# An antibody Fv against ribosome hibernation promoting factor

An arginine on a helix marked one side of the binding site on ribosome hibernation promoting factor from a Gammaproteobacteria bacterium. The site extended across strands and loops, mixing nonpolar side chains with charged and polar ones.

Target: MQLDITGKHVDINERLRSNIKKKLSRIERHYDQITTVRMILSVDKIQYRAEATVHVNGNELFADTRAPDILSAIDSLVNKLDRQVIKHKEKSTRHRDRAAHR

Starting Fv: VH: QVQLQESGPGLVKPSETLSVTCTVSGGSISSDYYYWGWIRQPPGKGLEWIGSILSFDITHYNPSLKSRVTISVDTSKNQFSLKLSSVTAADTAVYYCARGKVIWDPYNPGDSSIEFLHWGQGTLVTVSS VL: DIQMTQSPSTLSASVGDSVTITCRASQSINSALAWYQQKPGKAPKLLIYKASNLQSGVPSRFSGSGSGTEFTLTISSLQPDDFATYYCQQGYSLPLTFGQGTKLEIK

This is the structural model for those sequences.
Amino acid sequence: MQLDITGKHVDINERLRSNIKKKLSRIERHYDQITTVRMILSVDKIQYRAEATVHVNGNELFADTRAPDILSAIDSLVNKLDRQVIKHKEKSTRHRDRAAHR
Amino acid sequence: QVQLQESGPGLVKPSETLSVTCTVSGGSISSDYYYWGWIRQPPGKGLEWIGSILSFDITHYNPSLKSRVTISVDTSKNQFSLKLSSVTAADTAVYYCARGKVIWDPYNPGDSSIEFLHWGQGTLVTVSS
Amino acid sequence: DIQMTQSPSTLSASVGDSVTITCRASQSINSALAWYQQKPGKAPKLLIYKASNLQSGVPSRFSGSGSGTEFTLTISSLQPDDFATYYCQQGYSLPLTFGQGTKLEIK
């Protein structure tokens, strides 16, 4: 999995980058076909926004979140992506099962 | 009952670096989603926000000071510190550390605000030859 | 940057009076306005957050109102302990900014 993190008015340090990578690796345990994650972290006034585009097996999954601090925004984002990855995996499994019965 | 206490040099020479440390007790600096802020007040004048540090050393600085300011955390000592480089007499002030948080409105996120509830007693730093 | 302008700069009043201090923002800050009280040699004390919410432990004679660009702090039935300087602060956007202060003299 390739991770690209961009900050807009937020400085991205290695401690934060490592924390994000660790949280995203939990999603990889569910679904190993993730190729890239592009994440943008930003602050507008005092509101933090975390958004990501996740590439999986020829598809893109997108989520964003807003929170009063950057860690809360990232945690929410990872939870949303995890739910989307699981939903995507279940659709792929059903498609393969239908093909196998034909 | 979190308590904050500043410690600083009292006197700093022009062109040198001013350094002030805030010691936090009654709470952990690394366990909560707070703004750990520095605010200063020149004698007889108003308050100026210098900057704040958050989780994972995310920092925000007042643009008026941004080139000269560094705020850092030492979690092992439960402290956060301010360094202000290239000081002049205009940097003479009482330096306060404070803990703030975002009061977030989930129905109207644009109505969110940052306020500082807990303040240290302040420490005067004088810049003089 | 959002400028905060307080008026008046100095206010004289008698015990038992009601007084009003005004804070104006250079652009809308919605309700993201705090009021602080500062006594000589002491740190600021939070009185009001989000324009109108009374901080725990602050007497009910203090009240705040306003939104957008104009805000007021009202002290009804002024007490001797209320002699202090009052600051407003916008918490809407970075950098955080304070008003220049209003000195309340009891006379």

All structures were predicted, and every outcome was computed from them rather than measured. Numbering is sequential along each chain, with binder residues labelled heavy or light.

In the starting model, that arginine, target R15, formed a salt bridge with heavy D57 and lay against heavy F56. Heavy CDR2 also reached target Y48, heavy CDR3 covered target I46, A67 and P68, and light CDR3 met target K45 and I46. Each trial modified the best design so far, called the parent.

## Trial 1: heavy F56I and H60Q

Heavy F56I with H60Q ranked far worse. The heavy F56 ring had rested against target R15, L16, N19 and L71, while heavy H60 hydrogen-bonded to target Y48. The variant could not be placed reliably. Losing the broad aromatic face may have mattered, but neither replacement was tested alone.

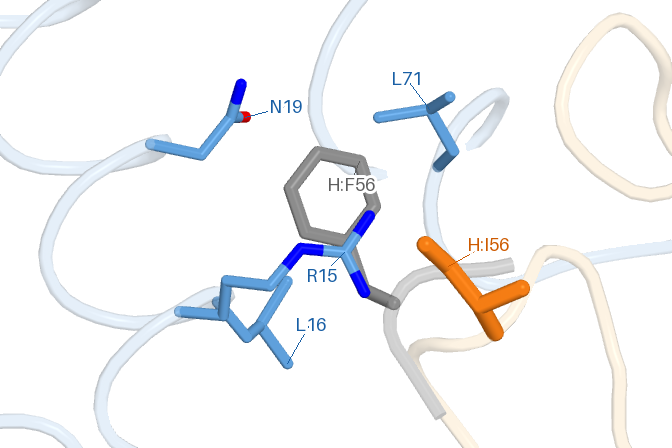
Heavy F56I is overlaid on the parent's pose, with the old side chain gray, the new orange, and target R15, L16, N19 and L71 blue. These views use one predicted model apiece and draw its polar contacts as dashes; some don't hold up in repeat predictions, and the text doesn't count them.

## Trial 2: heavy P109L and light L94I

Heavy P109L with light L94I was predicted to destabilize the complex greatly. The proline had only grazed target Q47, and the light leucine had leaned on target I46. No dependable binding geometry emerged. Proline restricts the backbone, so its removal may have loosened the loop, although altered branching beside target I46 could also have contributed.

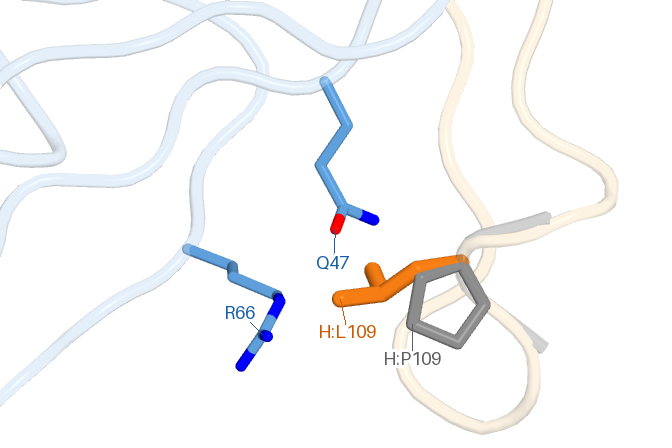
Heavy P109L is superimposed on the parent's pose near target Q47 and R66.

## Trial 3: heavy I114K

Heavy I114K was predicted to be harmless, without being helpful. Nonpolar contact with target I46 became a hydrogen bond to its backbone. Other shifts may have balanced out: heavy Y33 gained a hydrogen bond to target D75, for example, while heavy L54 left target Y48. The starting design remained the parent.

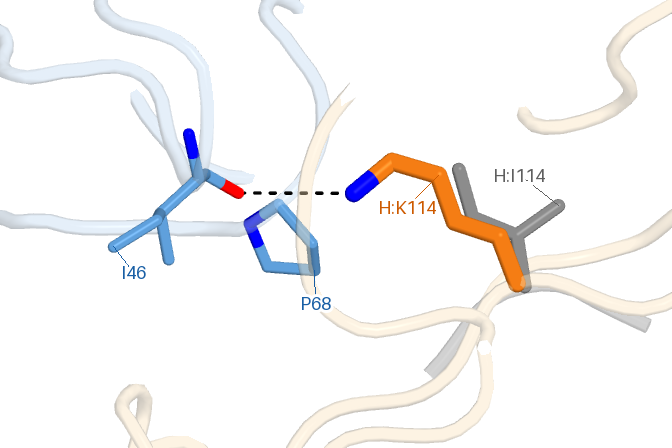
Heavy I114K appears beside target I46 and P68, with the parent laid onto the new pose.

## Trial 4: heavy Y33K

Heavy Y33K improved the modelled interface and was carried forward. The tyrosine had lain against target D69 and L71, whereas the lysine found no lasting partner. Direct contacts therefore did not explain the gain, though longer-range attraction to target D69 and D75 was plausible.

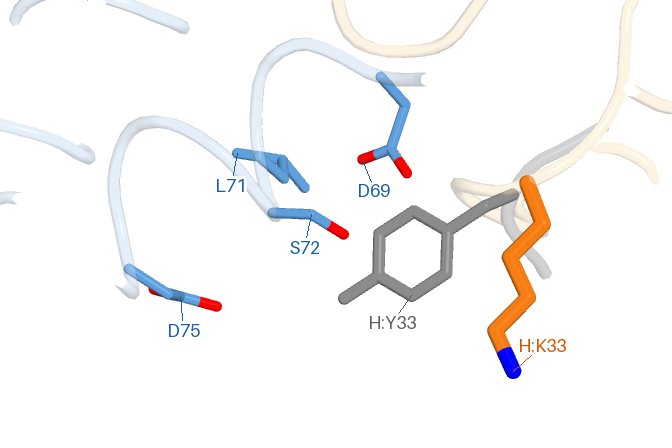
Heavy Y33K is shown with target D69, L71, S72 and D75.

## Trial 5: heavy D32H and G110D

Heavy D32H with G110D ranked better and became the parent. Heavy residue 32 touched target L71 before and after. In CDR3, where glycine had made no persistent contact, heavy D110 formed a salt bridge with target K45 and a hydrogen bond with Q47. Heavy P109 added a backbone hydrogen bond to the same glutamine. Both this polar network and the removal of an acid near target D69 could have helped.

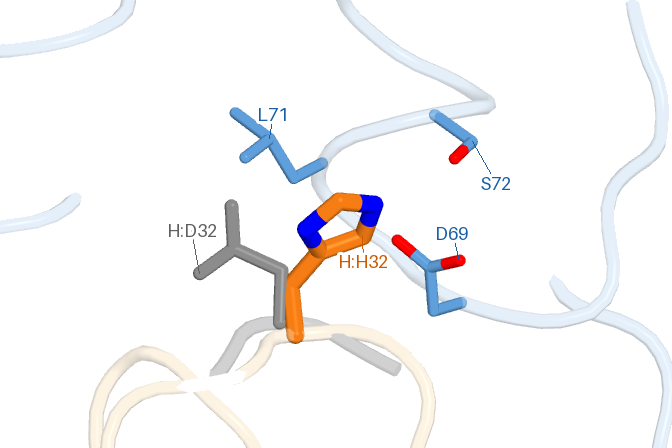
Heavy D32H is shown near target D69, L71 and S72.

## Trial 6: heavy S113A and I114L

Heavy S113A and I114L together were predicted to stabilize the complex, and both were kept. Heavy residue 113 still only brushed target I46, and leucine preserved the isoleucine's contact with it. Heavy V102 and light L94 now closed around that residue too, while heavy H60 reached target V43, suggesting a snugger nonpolar fit.

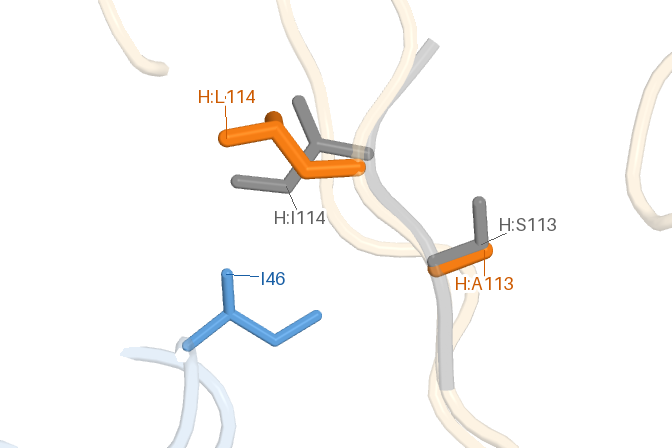
Heavy I114L and S113A appear with target I46.

## Trial 7: heavy S55A, D57S and S112N, light Y92L

With heavy S55A, D57S and S112N plus light Y92L, the modelled interface deteriorated sharply. Heavy S57 offered target R15 a hydrogen bond in place of a salt bridge, light L92 largely withdrew from target K45, and heavy W104 lost target Q47 and R66. Heavy residue 55 stayed peripheral. New hydrogen bonds from heavy N112 to the backbone of target K45 and I46 apparently could not compensate.

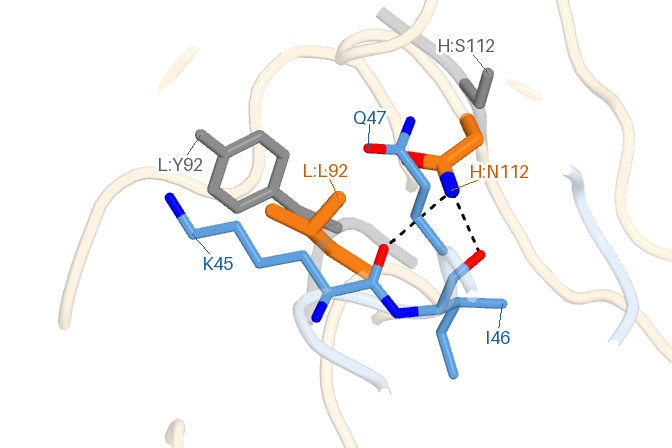
Light Y92L and heavy S112N are drawn with target K45, I46 and Q47.

## Trial 8: heavy Y35S, L54A, H60F and L117A

Heavy Y35S, L54A, H60F and L117A were jointly predicted to be helpful and gave the next parent. Heavy F60 exchanged the histidine's hydrogen bond to target Y48 for nonpolar contact, retaining target V43. Heavy A54 receded from target Y48, heavy S35 gave up marginal contacts, and heavy residue 117 remained uninvolved.

Elsewhere, heavy F56 reached target I70, and heavy D110 switched its salt bridge from target K45 to R66. A phenyl ring plausibly suited the valine and tyrosine patch, but the credit belonged to the set.

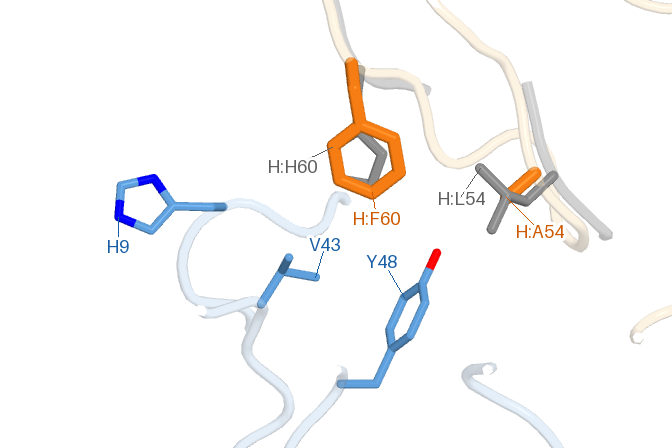
Heavy H60F and L54A are shown with target H9, V43 and Y48.

## Trial 9: heavy H32D and F60H

Heavy H32D with F60H, both returns to starting residues, ranked worse. Heavy D32 still touched target L71, and heavy H60 recovered its hydrogen bond to target Y48, but heavy D110 lost its bond to target Q47. Restoring a hydrogen bond in one place thus did not guarantee a better interface overall.

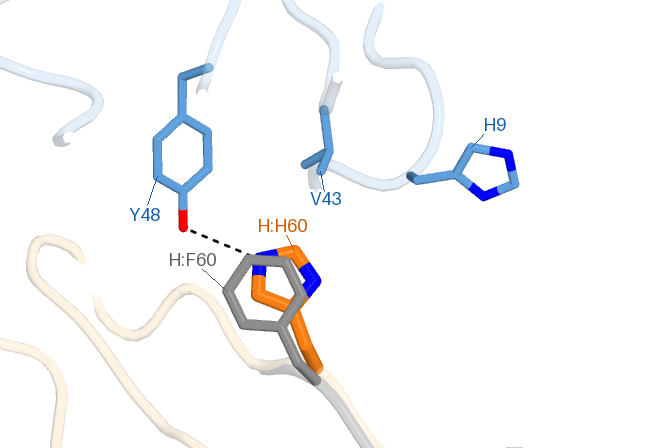
Heavy F60H appears with target H9, V43 and Y48.

## Trial 10: heavy L114K

Heavy L114K was predicted to be harmful. Lysine maintained contact with target I46, but heavy D110 again lost its hydrogen bond to target Q47, which paired with heavy S112 instead. Lysine had matched isoleucine in an earlier background, so the penalty probably reflected leucine's particular fit in this loop more than intolerance of charge.

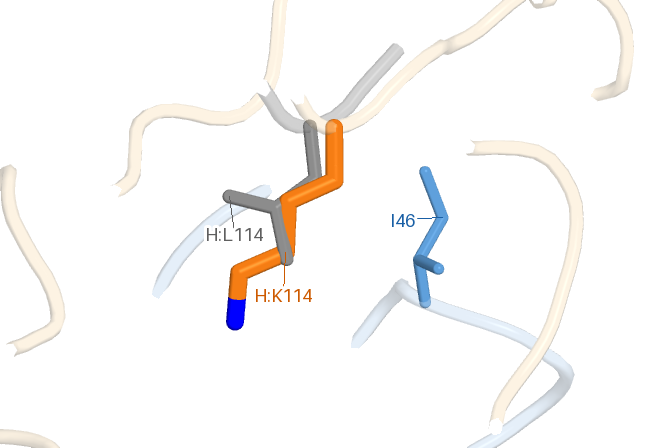
Heavy L114K is drawn beside target I46.

## Trial 11: heavy I58L

Heavy I58L ranked about level with the parent and was not adopted. Leucine kept the contacts with target V10 and I70 and added Y48, suggesting that this nonpolar surface accepted either branching pattern.

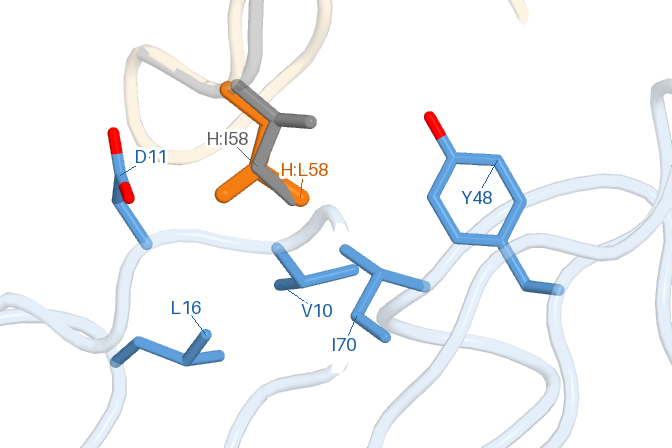
Heavy I58L is shown among target V10, D11, L16, Y48 and I70.

## Trial 12: heavy S55D

Heavy S55D left the ranking essentially unchanged, and the parent stood. Serine had skimmed target I70, whereas aspartate formed a salt bridge with target R15. With heavy D57 already engaging that arginine, another acid may have earned little beyond the cost of shedding water.

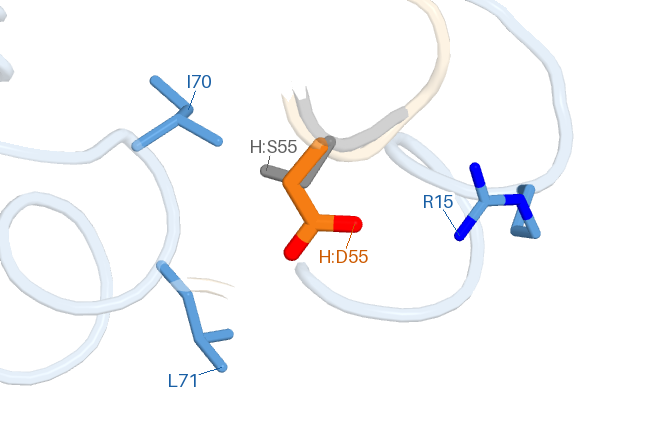
Heavy S55D appears near target R15, I70 and L71.

## Trial 13: heavy H32T and D57I

Heavy H32T with D57I was predicted to destabilize the complex severely. Threonine kept the contact with target L71, but isoleucine could not neutralize target R15. Instead it took over contacts that heavy F56 lost, namely the backbone hydrogen bond to target N13 and the packing against R15 and L16. This suggested that the loop had slipped without its salt bridge.

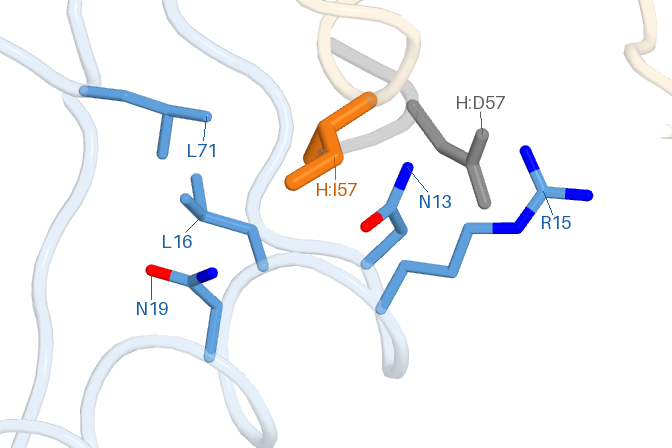
Heavy D57I is shown with target N13, R15, L16, N19 and L71, the parent overlaid on the new pose.

## Trial 14: heavy S55V and F56W

The modelled interface deteriorated with heavy S55V and F56W. Valine, like serine, scarcely met target I70. Tryptophan hydrogen-bonded to target N19 and reached L71, but left R15. Heavy I58 lost target V10, and heavy D110 lost its bond to target Q47. The added bulk may have shifted the binder.

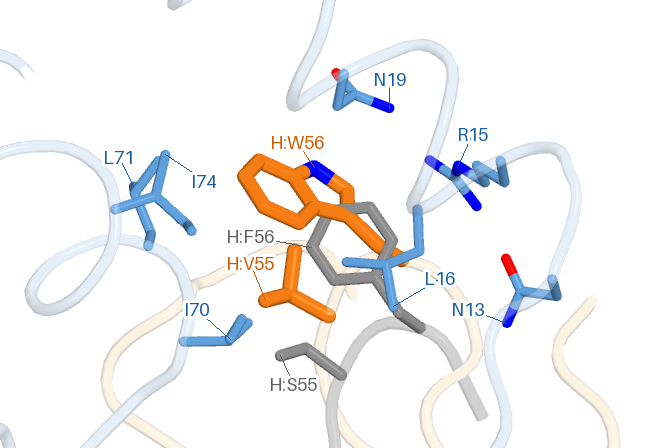
Heavy F56W and S55V appear with target N13, R15, L16, N19, I70, L71 and I74.

## Trial 15: heavy F56Y and light S93K

Heavy F56Y with light S93K was predicted to be harmless but brought no gain, so neither was retained. Tyrosine preserved the phenylalanine's contacts and added a hydrogen bond to target N19. Light residue 93 stayed against target K45, which regained its salt bridge with heavy D110. Such polar additions may merely have replaced interactions with water.

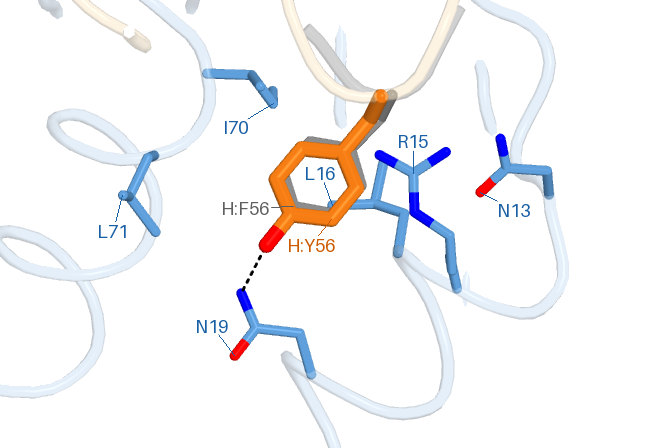
Heavy F56Y is drawn with target N13, R15, L16, N19, I70 and L71.

## The final design and the target's preferences

The best design came from trial 8 and ranked far better than the start, with a confidently predicted interface. It carried heavy D32H, Y33K, Y35S, L54A, H60F, G110D, S113A, I114L and L117A.

Final Fv: VH: QVQLQESGPGLVKPSETLSVTCTVSGGSISSHKYSWGWIRQPPGKGLEWIGSIASFDITFYNPSLKSRVTISVDTSKNQFSLKLSSVTAADTAVYYCARGKVIWDPYNPDDSALEFAHWGQGTLVTVSS VL: DIQMTQSPSTLSASVGDSVTITCRASQSINSALAWYQQKPGKAPKLLIYKASNLQSGVPSRFSGSGSGTEFTLTISSLQPDDFATYYCQQGYSLPLTFGQGTKLEIK

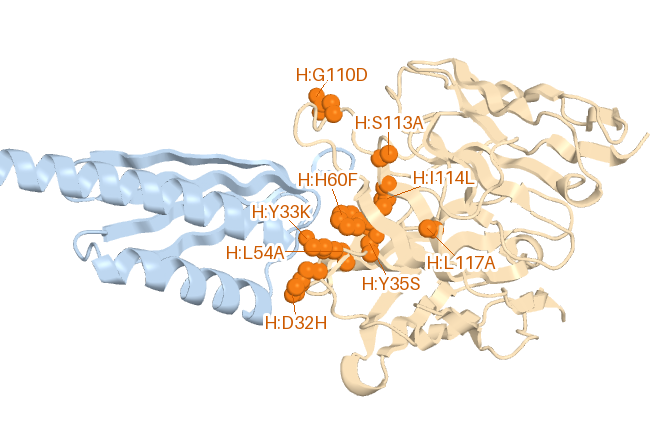
The final complex shows the target in pale blue, the binder in pale orange and the replaced side chains as orange spheres.

In heavy CDR2, the predictions favored phenylalanine or tyrosine at 56 against the target helix, aspartate at 57 for target R15, an aliphatic residue at 58, and phenylalanine at 60 over target V43 and Y48. In heavy CDR3, they favored P109 and an acid at 110 facing target Q47 and R66, beside the unvaried heavy W104, and leucine at 114 against target I46. Heavy H32 and K33 suited the region around target L71, while light Y92 to L94 covered target K45 and I46.

Designs fared worst when they removed the heavy 56 ring, the heavy 57 acid, or heavy P109 together with light L94, although each warning came from combined replacements. The predictions also discouraged extra bulk across heavy 55 and 56, and gave little reward for merely adding polar bonds around target residues that were already engaged.